The target, a bacterial DNA-entry nuclease: MTHDIVATISKSDFPETAQHIQDAIKNGHPDIVTISRLKATERRAESLKGIATKKGFDRDEWPMAIFKEGGKGASVRYISPSDNRGAGAAIMHALKGKLKDTRVLFRIID

The starting binder, a nanobody: QVQLVESGGGLVQAGGSLRLSCAASGSTFGIVPMGWYRQAPGKQRELVAAITYRGITKYADSVKGRFTLSRDNAKNTVYLQMNSLKPEDTAVYYCNVRSDENYWGQGTQVTVSS

Folding the sequences together gives this model.
């Protein structure tokens, strides 16, 4: 097995985040990611380097900066703040208490 | 792995109420849809109600207006409030979590006497 846990995201709850993850995976980004919280701020700076803020939008990243596979070269998409921040909070809740180096398979469902 | 603990079934008179609970535990449970299905003897298992992490609900037509599904994300628990119960609501009620696959509880019997 190449992953330890599964995180499942519903398109009904988070349509923009879910679509971005699916598109990123289709374009070669990983669907299995590894928890690595310590360097998240550094990875976020790398992933968003050269990508301007846009009024009314957040810059969503896949893989997320809390994963080892995030950072430079991550897929970035402008999505609504409600979707991005709601999905981020839900993912953080699902991963609460999971240790560094835990491998997470992300799945999108309808 | 997802584990489901159901409670709240029983025998009730027609017109009465019951409240079913299902607590889920597991690695990815906190953001997945949950719900209730039911199966009467000799019938197919049917959806009763489902709720997403954000609280978007869906109900079978036969229970709309009588049943209310709610969710406590801090406890990973869903509650099915069943009001105005009818004998045709008699069934085994199964908690469901929809993740990488469907997970089912063991079922709890609801019996509505006329």

The site spanned a target strand from Ile5 to Ser10, the following loop with Asp13 and Phe14, a helix carrying Ala90, His93 and Ala94, and Ile109 on another strand. The binder's CDR1 lay against the first strand and the helix, CDR2 met the loop, and CDR3 reached the strands. Numbering is sequential along each chain, not by an antibody scheme. Nothing was tested at the bench: all structures and effects on binding are predictions.

## Variant 1: CDR1 and CDR2

G30D/Y53G came out behind the starting design in the prediction. The binder's Gly30 had only grazed target His93, whereas its Tyr53 had packed against target Phe14 and Ala90 and made a backbone hydrogen bond to Asp13. No reliable pose emerged, and either the lost ring or the added charge could have been responsible.

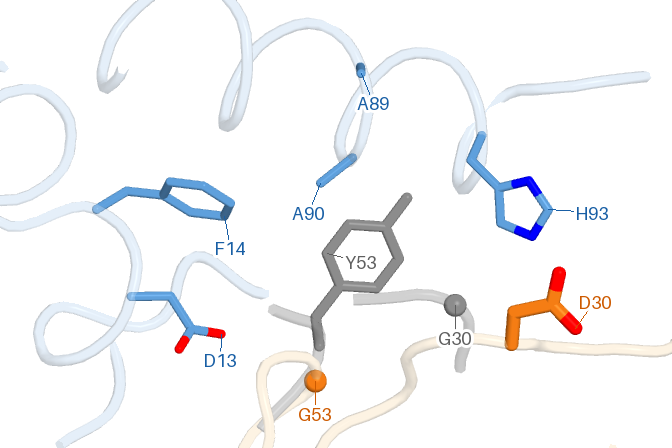
G30D/Y53G near target Asp13, Phe14, Ala90 and His93, with old side chains gray, new ones orange and target residues blue. Here and below, any dashes link polar atoms that lie close in one sampled model; some don't hold up in repeat predictions, and the text doesn't count them.

## Variant 2: position 31

I31F was inferior by the score. In CDR1, Ile31 had rested on target Thr8, Ala90 and Ala94, between strand and helix. The variant could not be placed with confidence, perhaps because a rigid ring was too bulky there.

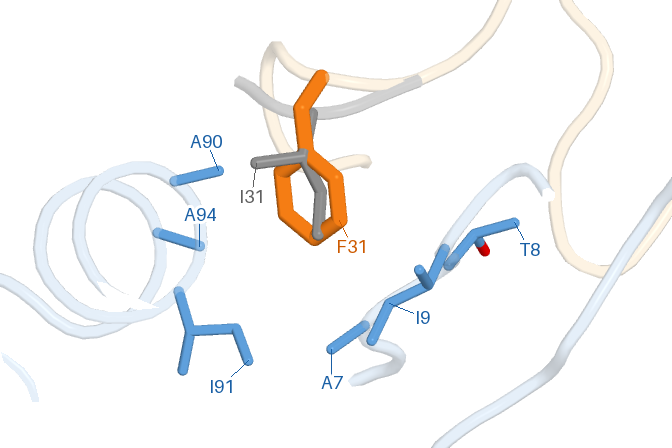
I31F with target Thr8, Ile9, Ala90, Ile91 and Ala94.

## Variant 3: CDR1 and CDR3

F29V/S99T came out far ahead in the prediction and became the parent sequence. Phe29 had made no lasting contact, but Val29 packed against target Ala7 and Ala94 and hydrogen-bonded, backbone to backbone, with Val6 and Thr8. The binder's Ile31 gave up packing on target Thr8 and Ala94, gained Phe14, and formed backbone bonds with Thr8 and Ser10. In CDR3, Thr99 packed on target Thr8, where Ser99 had made a hydrogen bond.

CDR1 thus paired with the target like an added β-strand. Valine favors that conformation, although the gain could not be assigned to either mutation alone.

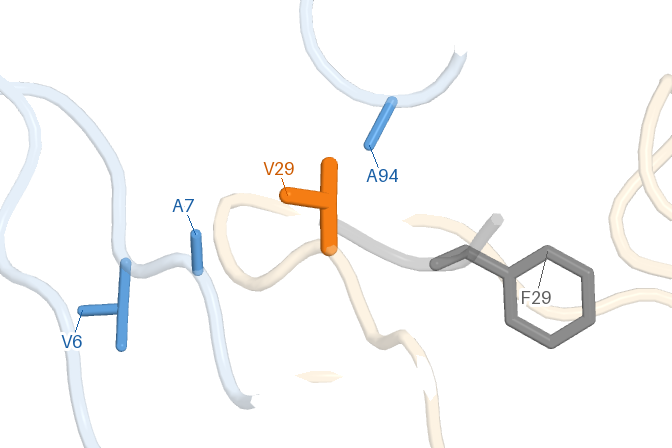
F29V with target Val6, Ala7 and Ala94.

## Variant 4: position 29

V29S was less likely to bind than the parent sequence, by the model. Serine still touched target Ala94 but lost Ala7 and the backbone bonds to Val6 and Thr8. The binder's Ile31 lost its backbone pairing too, suggesting that valine's nonpolar side chain had helped hold the whole segment in register.

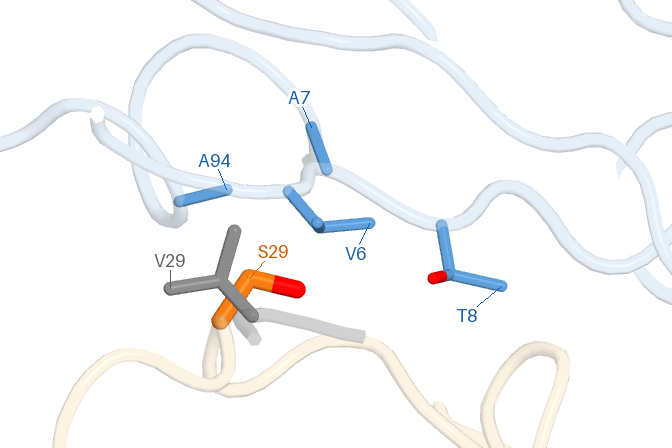
V29S with target Val6, Ala7, Thr8 and Ala94.

## Variant 5: positions 27 and 31

S27D/I31G fell far behind in the prediction. Ile31 had paired with target Thr8 and Ser10 while packing among Ile9, Phe14, Ala90 and Ile91; glycine merely skimmed the surface. Asp27 leaned on target Ile5 in place of Ser27's backbone bond to Val6, and the pose shifted. Emptying a hydrophobic pocket was a plausible cause, though the aspartate may have contributed.

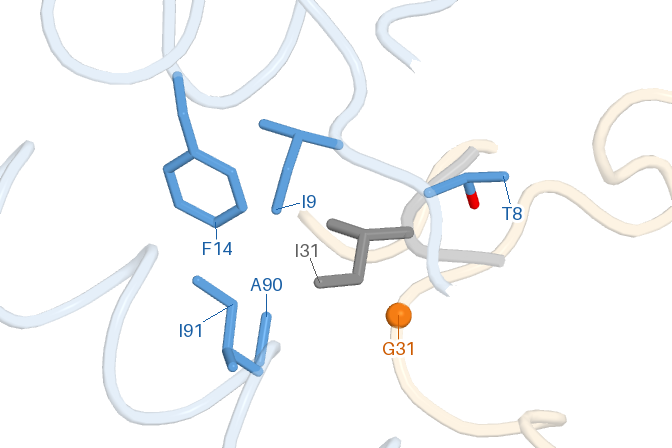
I31G with target Thr8, Ile9, Phe14, Ala90 and Ile91.

## Variant 6: two CDR3 positions

By the score, R98Y/T99I was far inferior. Arg98 had hydrogen-bonded to the backbone of target Asp110, and Thr99 had packed on target Thr8. Both replacements made this stretch more hydrophobic, but without a dependable pose their effects could not be separated.

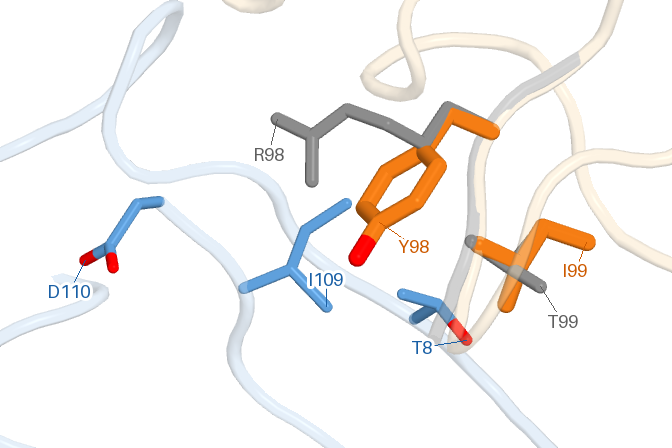
R98Y/T99I, laid onto the parent's pose, with target Thr8, Ile109 and Asp110.

## Variant 7: positions 29 and 98

The model rated V29I/R98Y much less likely to bind, and found no convincing pose. Isoleucine added a carbon where Val29 had fitted against target Ala7 and Ala94, while tyrosine again replaced the arginine that reached target Asp110. The shared mutation cast suspicion on R98Y without clearing V29I.

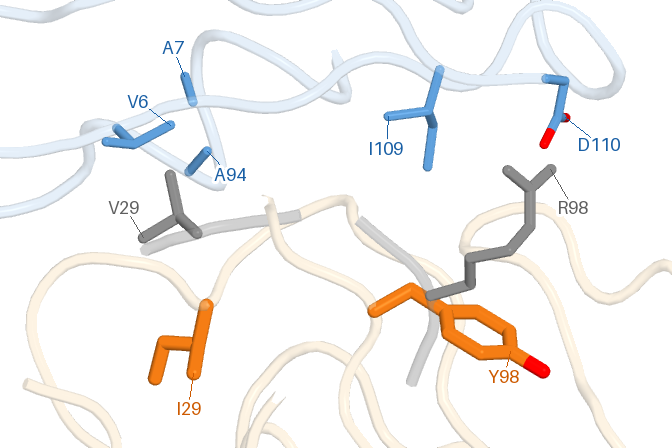
V29I/R98Y with target Val6, Ala7, Ala94, Ile109 and Asp110.

## Variant 8: position 99

T99E finished far behind the parent sequence in the prediction. Threonine had sat against target Thr8; with glutamate, the binder's placement became uncertain. A longer, charged side chain may have been hard to accommodate beside the target's nonpolar Val6 and Ile109.

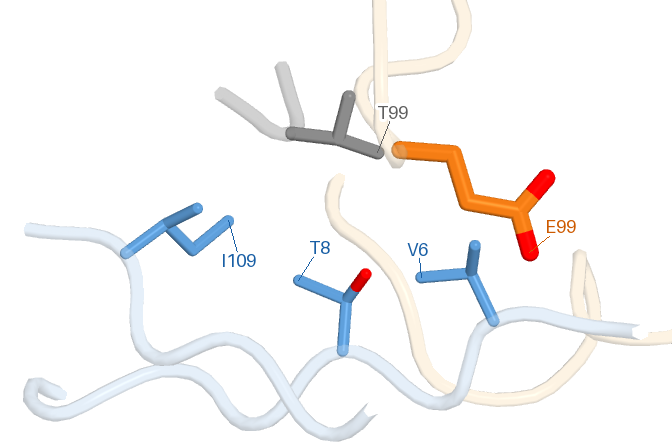
T99E with target Val6, Thr8 and Ile109.

## Variant 9: position 27

S27T proved far inferior by the score. Ser27 had made a backbone bond with target Val6, at the start of the paired segment, and the variant yielded no trustworthy pose. The contacts did not explain so large an effect from one methyl group.

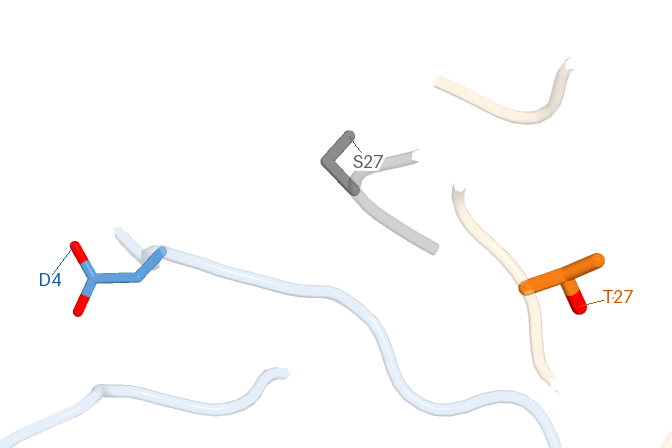
S27T, laid onto the parent's pose, with target Asp4.

## Variant 10: position 31

I31L was far less likely to bind, by the model. Leucine still packed on target Ile9, Ala90 and Ile91 and added Thr8 and Ala94, but lost Phe14 and the backbone bonds to Thr8 and Ser10. The binder's Val29 also lost its bond to target Thr8. Since the two residues are isomers, shape was the likely cause: isoleucine branches next to the backbone, which suits an extended strand.

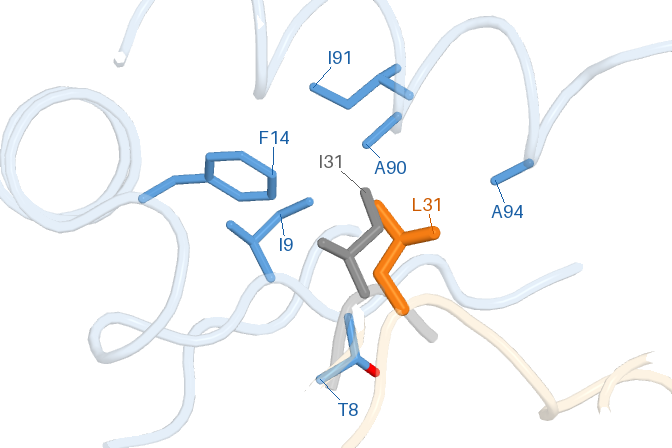
I31L with target Thr8, Ile9, Phe14, Ala90, Ile91 and Ala94.

## Variant 11: positions 27 and 33

In the prediction, S27G/P33G came out far behind. Ser27 had bonded to the backbone of target Val6, while Pro33 had only brushed target Ser10, Ser12 and Asp13. No clear pose was found. Glycines at both ends may have left CDR1 too flexible to pair readily.

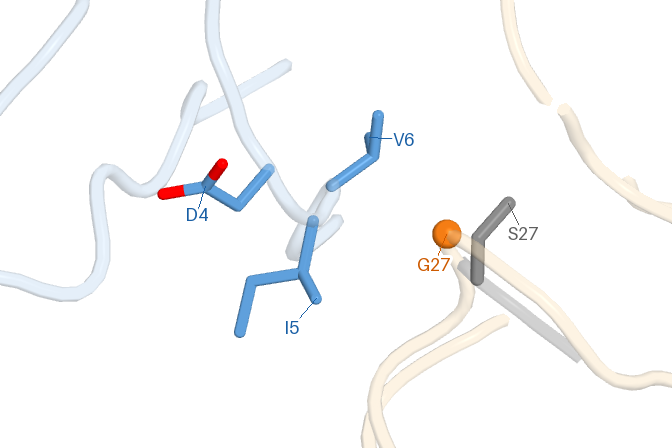
S27G with target Asp4, Ile5 and Val6.

## Variant 12: position 30

G30F was superior by the score and became the parent sequence, alongside F29V/S99T. Like glycine, phenylalanine made only glancing contact with target Thr8, though the binder's Val32 gained packing on target Ile9. The benefit may have been indirect, with a less flexible backbone settling the paired segment.

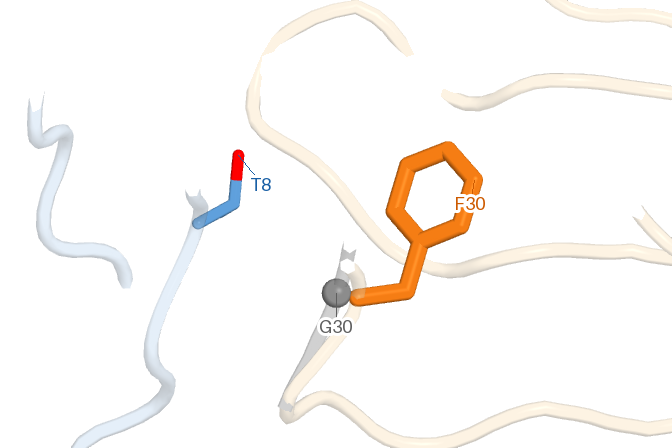
G30F with target Thr8.

## Variant 13: position 27

S27R came out behind the new parent sequence in the prediction. Ser27 by then lay only lightly against target Asp4, Ile5 and Val6. Arginine hydrogen-bonded to the backbone of Asp4 and paired with Val6, but the binder's Tyr53 lost its packing on target Phe14. New bonds at the edge apparently did not offset that loss.

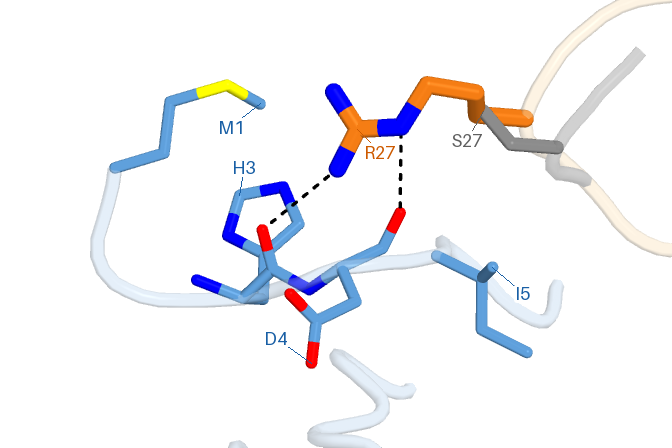
S27R with target Met1, His3, Asp4 and Ile5.

## Variant 14: positions 31 and 99

I31F/T99Y was much less likely to bind, by the model, and had no well-defined pose. One ring replaced Ile31, which had paired with the target strand and filled the pocket by Phe14; the other replaced Thr99, which had just grazed target Thr8 and Ile109. I31F had already been unfavorable alone in the starting design, so the tyrosine's share remained unknown.

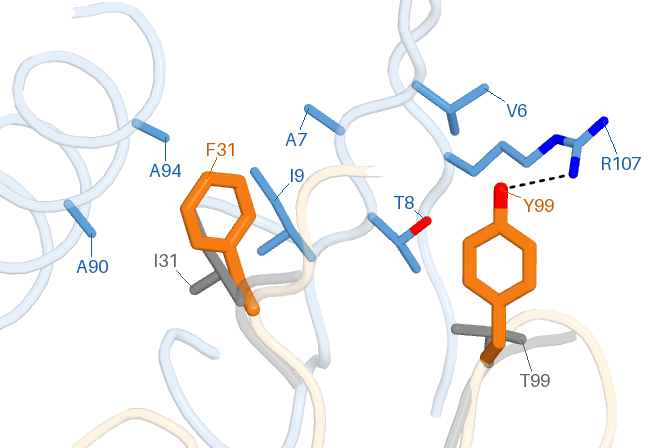
I31F/T99Y with target Val6, Thr8, Ile9, Ala90, Ala94 and Arg107.

## Variant 15: position 30

The score marked F30E as far inferior. Both side chains made only faint contact with target Thr8, so the contacts offered no explanation. Glutamate also restrains the backbone more than glycine does, so stiffness alone could not account for this position; charge or strand preference may have mattered.

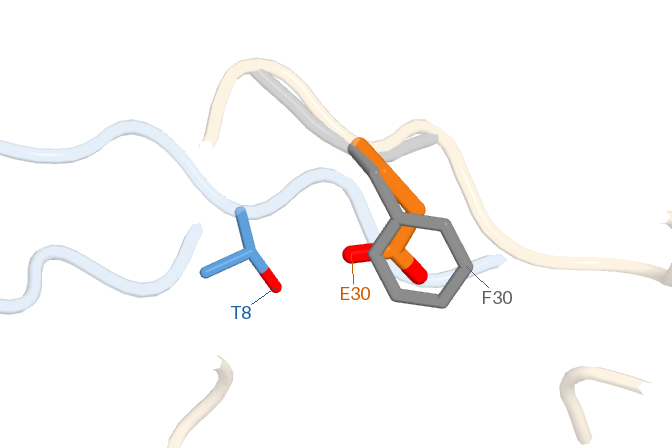
F30E with target Thr8.

## Variant 16: position 33

P33Y ended far behind in the prediction. Proline had hardly engaged target Ser10, Ser12 and Asp13, whereas tyrosine packed on Ser12. The added contact did not help, perhaps because proline's real contribution was to shape the end of CDR1.

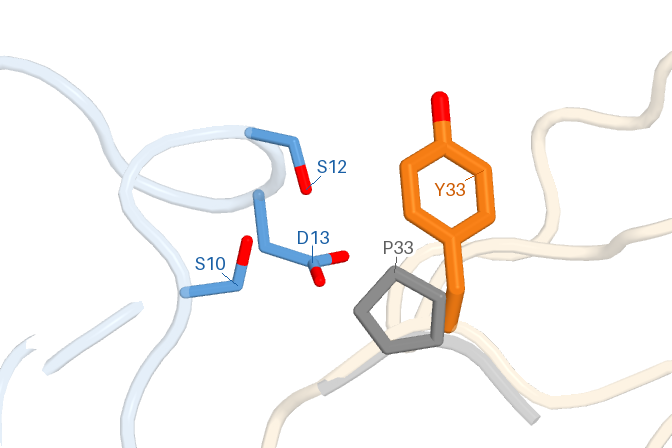
P33Y with target Ser10, Ser12 and Asp13.

## Variant 17: CDR1 and CDR2

S27Y/R54T was less likely to bind, by the model. Tyr27 packed on target Ile5, which serine had only skimmed. Thr54 kept hydrogen bonding to target Asp13 and packing on Phe14, but lost arginine's packing on Asp13 and its bond to Ser82. The shorter reach and the loss of positive charge near an aspartate may have mattered, though neither mutation was tried alone.

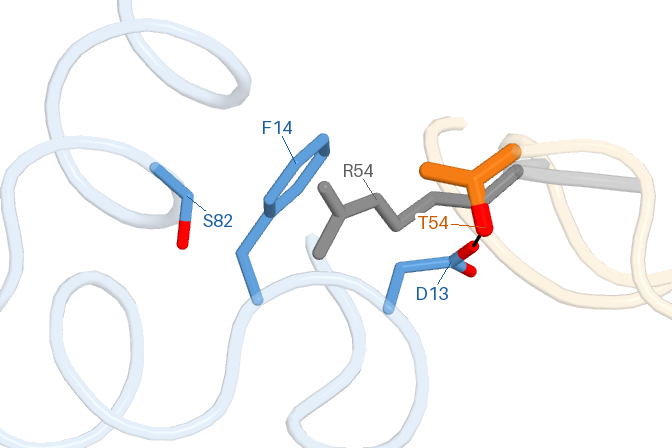
R54T with target Asp13, Phe14 and Ser82.

## What the target wants

The best design carried F29V/G30F/S99T and was far superior to the start by the score, with a moderately confident predicted interface.

Its sequence: QVQLVESGGGLVQAGGSLRLSCAASGSTVFIVPMGWYRQAPGKQRELVAAITYRGITKYADSVKGRFTLSRDNAKNTVYLQMNSLKPEDTAVYYCNVRTDENYWGQGTQVTVSS

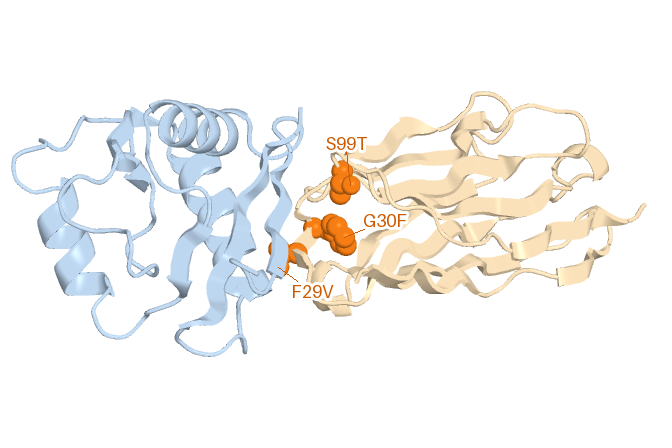
The whole final complex, with the target pale blue, the binder pale orange and the side chains that differ from the start as orange spheres.

The predictions favored a CDR1 that pairs, backbone to backbone, with target Val6, Thr8 and Ser10. Nonpolar, β-branched binder residues carried this interface: Val29 against target Ala7 and Ala94, and Ile31 among Ile9, Phe14, Ala90 and Ile91. Beside them, the binder's Thr28 packed on target Val6, and its Val32 on the strand and Ile109. Phenylalanine was preferred at binder position 30 despite little direct contact.

Around this core, the favored design kept an aromatic Tyr53 and a long, basic Arg54 against target Asp13 and Phe14, Arg98 reaching the backbone of target Asp110, and a small, neutral Thr99. Positions 53, 54 and 98 were only changed in pairs, so their requirements are less certain.

The predictions argued against serine at binder position 29, leucine or phenylalanine at 31, glutamate at 30 or 99, and replacing Ser27 or Pro33. Extra contacts at the rim counted for less than keeping the strand paired and the pocket filled.